# Substitutions in a minibinder against a HepT-like protein

The target is a HepT-like domain-containing protein from Carboxydothermus.

Target sequence: MTPRDIMIISARIKEELKNIKKLEDELIEKGYYSGQKNLKKILSGDSFIIRAVASILHDIYVCIENIFKIIAREFDGKVPASENWHKELLLQMALDIDGVRKRVISRELWEKLEELRGFRHVFRNVYGFNLNEEKILALLIKLPDTLRLFFAEIEEFIEFLQKSVADRE

The starting design is an 81-residue helical minibinder with no well-defined position on the target.

Starting sequence: MTLAEFFREGQRAVDAGDDDAIDALAQSVDPEAHLAQLERARRGEFDSEEDREFFSDPKNRFDLDIFIRILRGEREAARRQ

The two are predicted to dock like this:
Amino acid sequence: MTPRDIMIISARIKEELKNIKKLEDELIEKGYYSGQKNLKKILSGDSFIIRAVASILHDIYVCIENIFKIIAREFDGKVPASENWHKELLLQMALDIDGVRKRVISRELWEKLEELRGFRHVFRNVYGFNLNEEKILALLIKLPDTLRLFFAEIEEFIEFLQKSVADRE
Amino acid sequence: MTLAEFFREGQRAVDAGDDDAIDALAQSVDPEAHLAQLERARRGEFDSEEDREFFSDPKNRFDLDIFIRILRGEREAARRQ
Repeated sequence: MTPRDIMIISARIKEELKNIKKLEDELIEKGYYSGQKNLKKILSGDSFIIRAVASILHDIYVCIENIFKIIAREFDGKVPASENWHKELLLQMALDIDGVRKRVISRELWEKLEELRGFRHVFRNVYGFNLNEEKILALLIKLPDTLRLFFAEIEEFIEFLQKSVADRE
Repeated sequence: MTLAEFFREGQRAVDAGDDDAIDALAQSVDPEAHLAQLERARRGEFDSEEDREFFSDPKNRFDLDIFIRILRGEREAARRQ
């Protein structure tokens, strides 16, 4: 893999990080990044707000998954293709692949993202009146910590790639 | 299965926390045919009177728009793989 290849891959990942940040900023602007008590008030009894939050959570995970697809394709040489590929891709990012790359995400982040992946699975398959307010509240309460860890670990991975290329030059 | 039945069965499965039922429901439809059925419903072209009545509720029509957006995104993602 050439230095130019790593620069292009990093730019593609950074574009998806910007998309995630825009979605996070929308939640912040609407007051959905507030304390648990306030969030219960906001979500309770307003089905349109619940639907909007669920849609944003779904879109955030799609962007996260796009980053993982880039990494899997460009470094690992394959993206999982089974009917369980969403779950397999996420697990693949938490594995050290000997002779290829170190894990992209920690076990802690993997566990947090599994919760979002499970929600997205339900959401995309049976979307509509099936939104559980308590599940959405729990995800939204955890989201700031999940995204903080995600941004930190992905940026660390990018820095590692860029440093490895700079050392070779 | 009508769209109204699909949405109601999905609601029952989620309320019960029945992940197997959710997966079975998702597998009971062909993704392309299901998306086409949803797109016809958005245009006011219903396959049944039950669906016409169901989507006369603005809340159900709002969900229809969101679900179509999501399924279109899934189709685009699959085509890029």

Nothing here was measured: structures and binding effects all come from a model. Each mutant is made from the running best, initially the starting design, and compared with it. Residues belong to the binder unless labelled as the target's.

## 1. Q11R

Problem: If Q11R were made, would binding suffer?

Solution: Yes, binding is predicted to suffer. The substitution adds a positive charge to helix 1, but neither version docks reliably, so contacts cannot explain the loss.

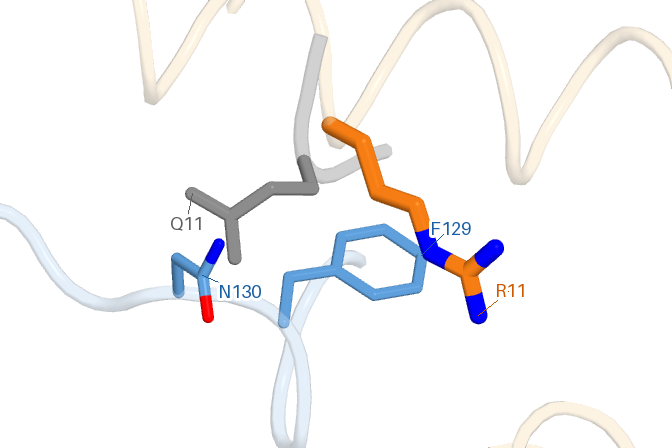
Q11R near target F129 and N130, with the old side chain gray, the new one orange and target residues blue. Here and below, any dashes link polar atoms that lie close in one sampled model; the text goes by what most predictions agree on, which may be fewer bonds.

## 2. F54Y/F67L

Problem: Is F54Y/F67L likely to gain or lose affinity?

Solution: It is predicted to lose affinity. Helix 4 gains a hydroxyl and helix 5 trades a ring for a smaller hydrophobic group. The placement stays uncertain, and neither substitution can be singled out.

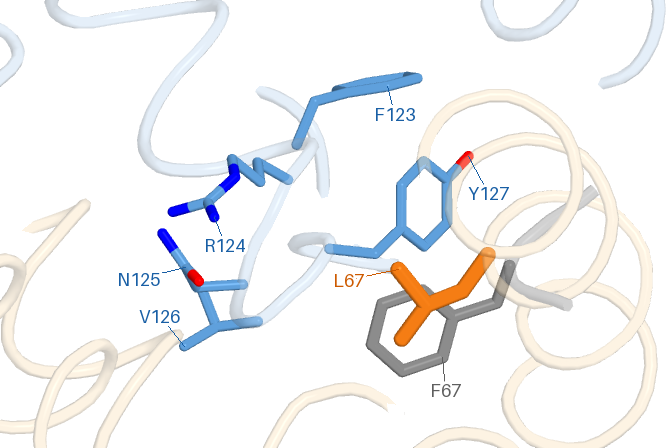
F67L beside target residues F123 through Y127.

## 3. G10H/I66W

Problem: What consequence does G10H/I66W have for binding?

Solution: Modelled binding becomes weaker. Both substitutions add bulk, in helices 1 and 5, but without a settled pose the cause is unclear.

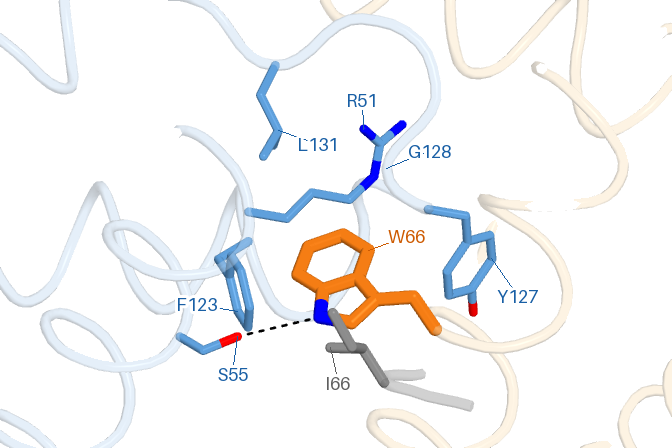
I66W with target R51, S55, F123 and Y127.

## 4. E74T

Problem: Would binding suffer with E74T?

Solution: Yes, the model expects it to. Helix 5 loses a negative charge, and threonine generally suits helices less well, though there are still no dependable contacts to interpret. The starting design remains the running best.

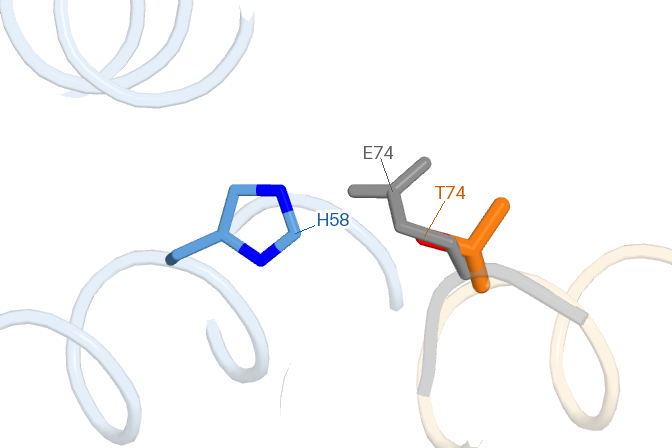
E74T near target H58, with the old binder laid onto the new pose.

## 5. N60D/F67K

Problem: Is N60D/F67K likely to gain or lose affinity?

Solution: It is expected to gain affinity, and becomes the running best. A defined pose appears, with both new residues of helix 5 at the interface. D60 packs against target Y127 and hydrogen bonds to it through backbone and side chain. K67 hydrogen bonds to the backbone of target F123 and V126.

Lysine's amino group can donate to backbone carbonyls, which neither phenylalanine nor leucine side chains can do. That may help fix the pose, although the two substitutions share the credit.

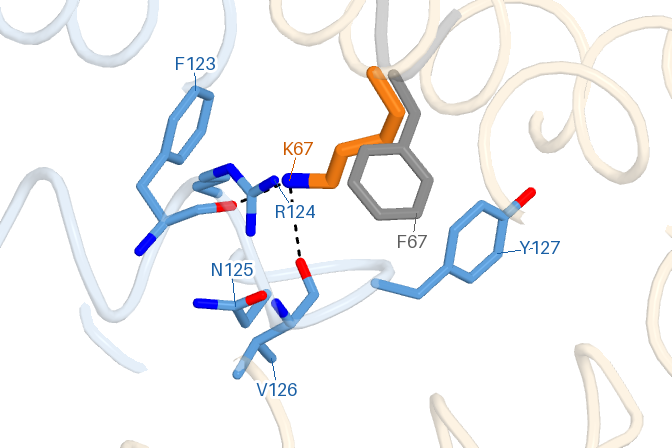
F67K beside target residues F123 through Y127.

## 6. F6L/V14T

Problem: How does F6L/V14T affect binding?

Solution: Predicted binding is about unchanged, and the running best stays. In helix 1, L6 gives up the packing of F6 on target N125, and the more polar T14 only grazes target V126, where V14 rested. New contacts may compensate, including hydrogen bonds from Q11 to the backbone of target N130 and from H34 to target Y127.

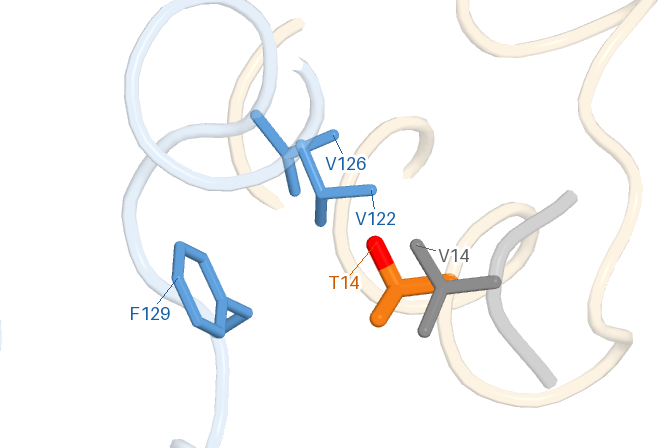
V14T with target V122, V126 and F129.

## 7. K59H/F62Q

Problem: If K59H/F62Q were made, would binding suffer?

Solution: Yes, it is predicted to suffer, and the pose becomes uncertain. In helix 5, K59 only brushed target S47, while F62 packed on target F48 and R51. The paired change does not show whether losing that packing is responsible.

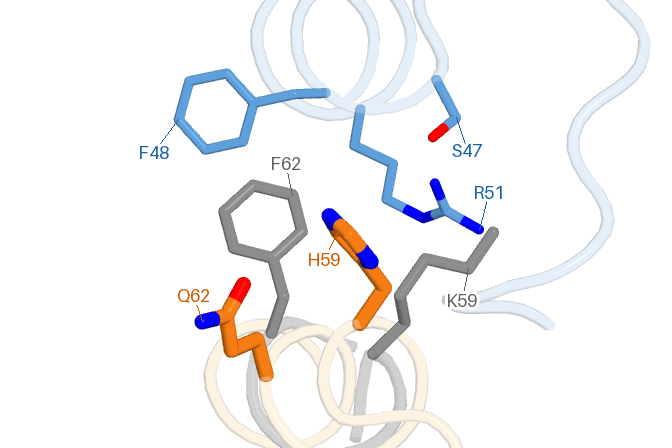
K59H and F62Q with target S47, F48 and R51.

## 8. R69Y

Problem: Is R69Y likely to gain or lose affinity?

Solution: A large loss is predicted, along with loss of the defined pose. From helix 5, R69 formed a salt bridge with target D59 and a hydrogen bond to target S55. Neutral tyrosine cannot replace the charge pair, which suggests that this arginine is an anchor.

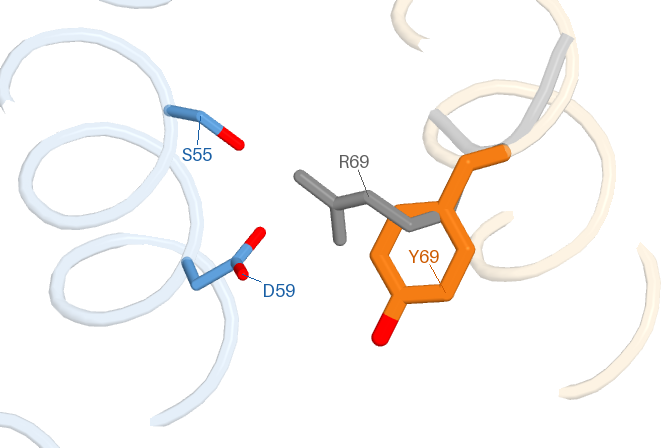
R69Y near target S55 and D59, with the mutant laid onto the earlier pose.

## 9. A26P

Problem: What does A26P do to binding?

Solution: Computed binding becomes stronger, and A26P joins the running best. Loop residue A26 lightly touched target H121, R124 and N125, whereas P26 has no lasting contact. Its neighbour Q27 leaves target E83 and hydrogen bonds to target R124 and N125, and F7 gains packing on target F129.

Proline restricts the backbone, so it may help by shaping the loop. The gain comes despite losing F55 packing and a D60 hydrogen bond, both with target Y127.

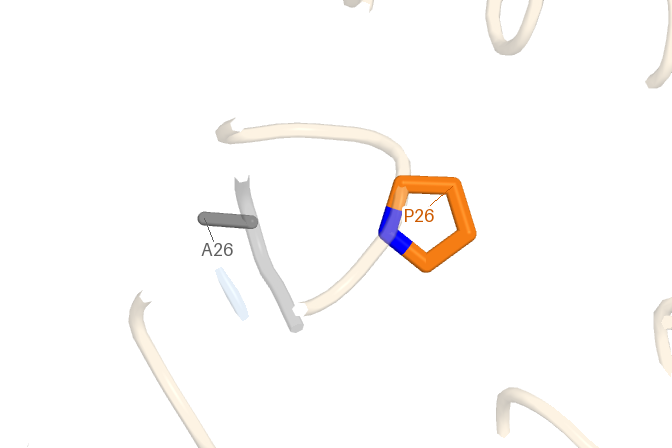
A26P, with the old binder laid onto the new pose and no target residue close enough to draw.

## 10. I66Y/E74D

Problem: Would binding suffer with I66Y/E74D?

Solution: Yes, severely in the model, and no reliable pose remains. In helix 5, I66 packed on target R51 and F123, and E74 formed salt bridges with target R120 and R124. Tyrosine may be too bulky, and aspartate may be too short despite keeping the charge. Either could account for the loss.

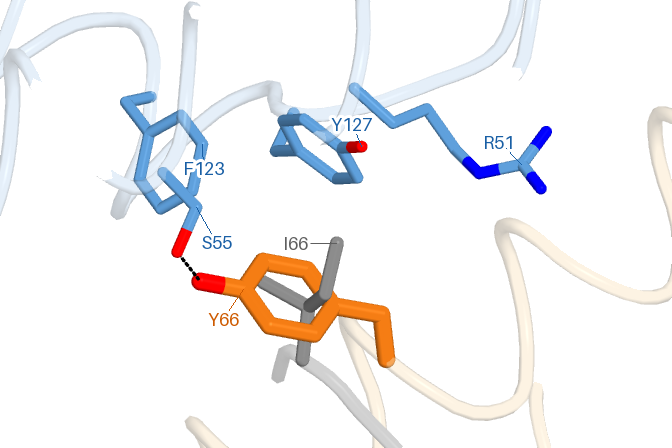
I66Y with target R51, S55, F123 and Y127.

## 11. Q27D

Problem: Is Q27D likely to gain or lose affinity?

Solution: It is expected to lose affinity. In the loop, D27 keeps the backbone hydrogen bond to target R124 and adds a salt bridge there, but drops the contacts of Q27 with target N125. The pose shifts, S28 loses its hydrogen bond to target N125, and K67 approaches the like charge of target R124. In this setting, those costs seem to outweigh the new bridge.

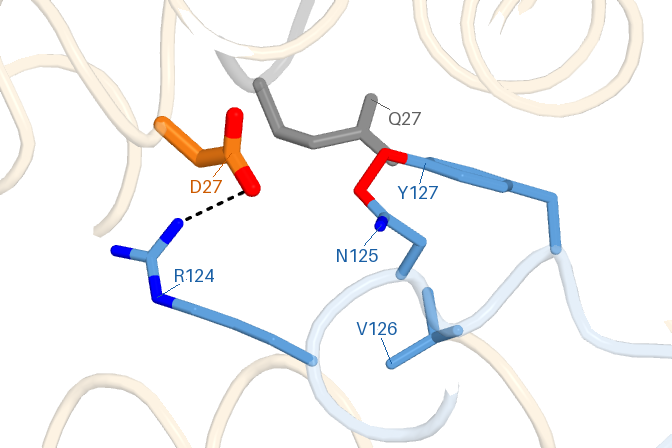
Q27D beside target residues R124 through Y127.

## 12. G73A

Problem: What consequence does G73A have for binding?

Solution: Predicted binding strengthens, and G73A is carried forward. G73 had no stable contact, and A73 just reaches target D59 and V62. Alanine favors helices more than glycine does, so it may steady helix 5. The pose also shifts: F6 and F7 pack on target N125 and F54 on target Y127, while Q27 loses its hydrogen bonds to target R124 and N125.

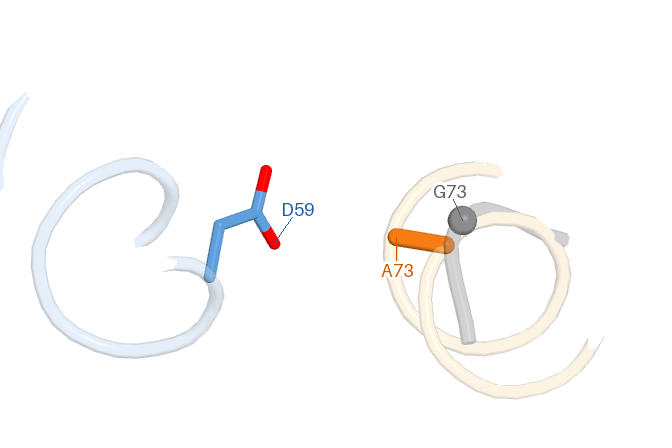
G73A near target D59, with the old binder laid onto the new pose.

## 13. Q27D/D63Y

Problem: If Q27D/D63Y were made, would binding suffer?

Solution: Yes, weaker binding is predicted. Position 27 merely trades a faint contact with target R124 for one with target W85. In helix 5, Y63 packs on target R51 and Y127 but loses the salt bridge D63 made with that arginine. The missing charge is a plausible cause, though it is not isolated.

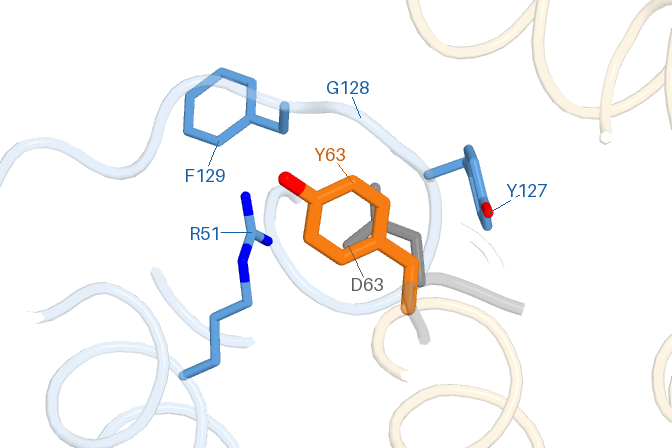
D63Y with target R51, Y127, G128 and F129.

## 14. I22V/Q81Y

Problem: Is I22V/Q81Y likely to gain or lose affinity?

Solution: It is predicted to lose a great deal. In helix 2, V22 packs on target H121 and N125, where I22 only skimmed the histidine. At the C-terminus, however, Q81 hydrogen bonded to target N66 and R73 and packed on target N66 and K69, and Y81 keeps none of this. Losing an amide that both donates and accepts hydrogen bonds is the likelier cause.

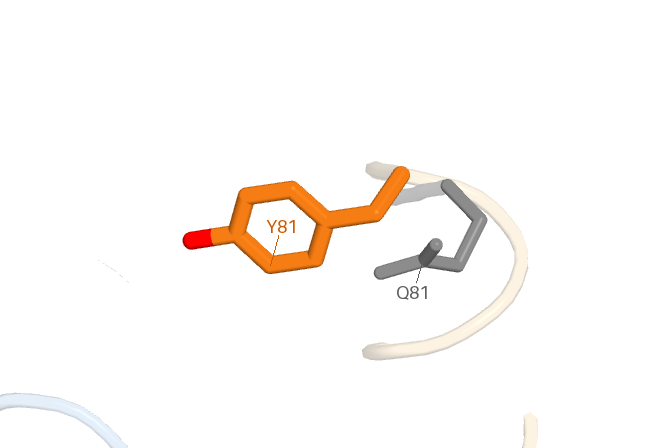
Q81Y, with the old binder laid onto the new pose and no target residue close enough to draw.

## 15. Q27D/F62A

Problem: How does Q27D/F62A affect binding?

Solution: Modelled binding becomes stronger, and both substitutions enter the running best. Where Q27 hardly reached target R124, D27 forms a salt bridge with target R120 and hydrogen bonds to and packs on target H86. A62 gives up the packing of F62 on target F48 and R51, so that ring is dispensable here.

Q27D appeared in two weaker mutants, so its value seems to depend on context. Trimming position 62 may let the aspartate reach better partners, but the two effects cannot be separated.

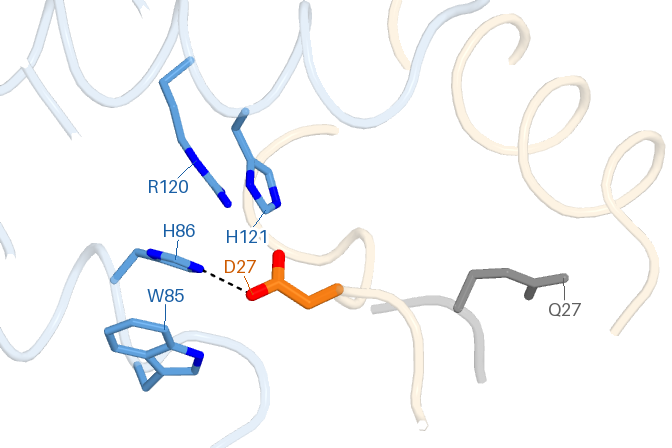
Q27D with target W85, H86, R120 and H121, the old binder laid onto the new pose.

## 16. F55K

Problem: Would binding suffer with F55K?

Solution: Yes, the predicted loss is large. F55 in helix 4 packed on target Y127, while K55 makes no persistent contact, and F7 loses its packing on target N125 and V126. The A26P mutant improved without the F55 contact, so a charged lysine may also disturb the binder's own packing. The running best stays.

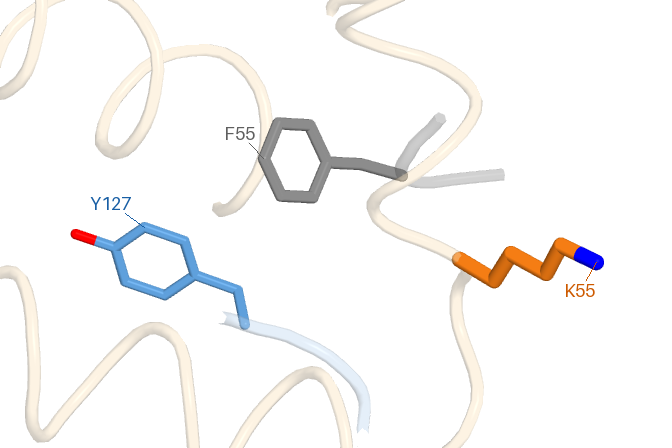
F55K beside target Y127.

## What the target wants

The best design is mutant 15, carrying A26P/Q27D/N60D/F62A/F67K/G73A. It has a confidently modelled interface and is predicted to bind far better than the start.

Final sequence: MTLAEFFREGQRAVDAGDDDAIDALPDSVDPEAHLAQLERARRGEFDSEEDREFFSDPKDRADLDIKIRILRAEREAARRQ

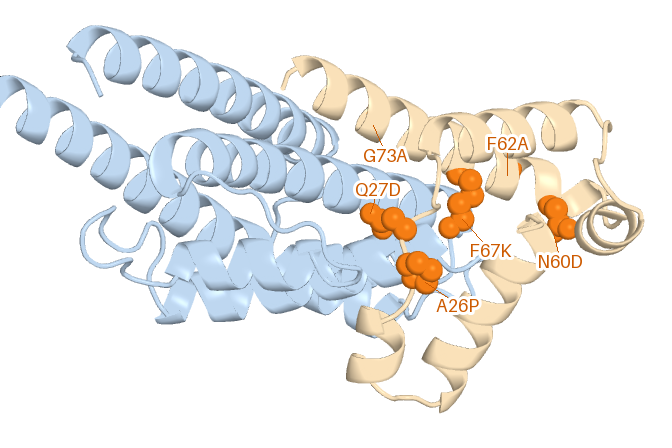
The final complex, with the target pale blue, the binder pale orange and side chains that differ from the start as orange spheres.

The predictions favor hydrophobic packing around target Y127, supplied by F7, F54, F55 and L64, with K67 bonding to the nearby target backbone. I66 and I70 provide aliphatic cover for target F123.

Around this patch, they favor matched charges: R69 against target D59, E74 against target R120 and R124, D27 against target R120, and D23 against target K87 and R117. Q81 adds a polar hold on target N66 and R73. Proline at 26 and alanine at 73 appear to help mainly through backbone shape, and position 62 can be small.

The clearest changes to avoid are tyrosine at 69 and lysine at 55. Evidence from paired substitutions also argues against large aromatics at 63, 66 and 81 and against shortening E74. Aspartate at 27 is favored only alongside A62.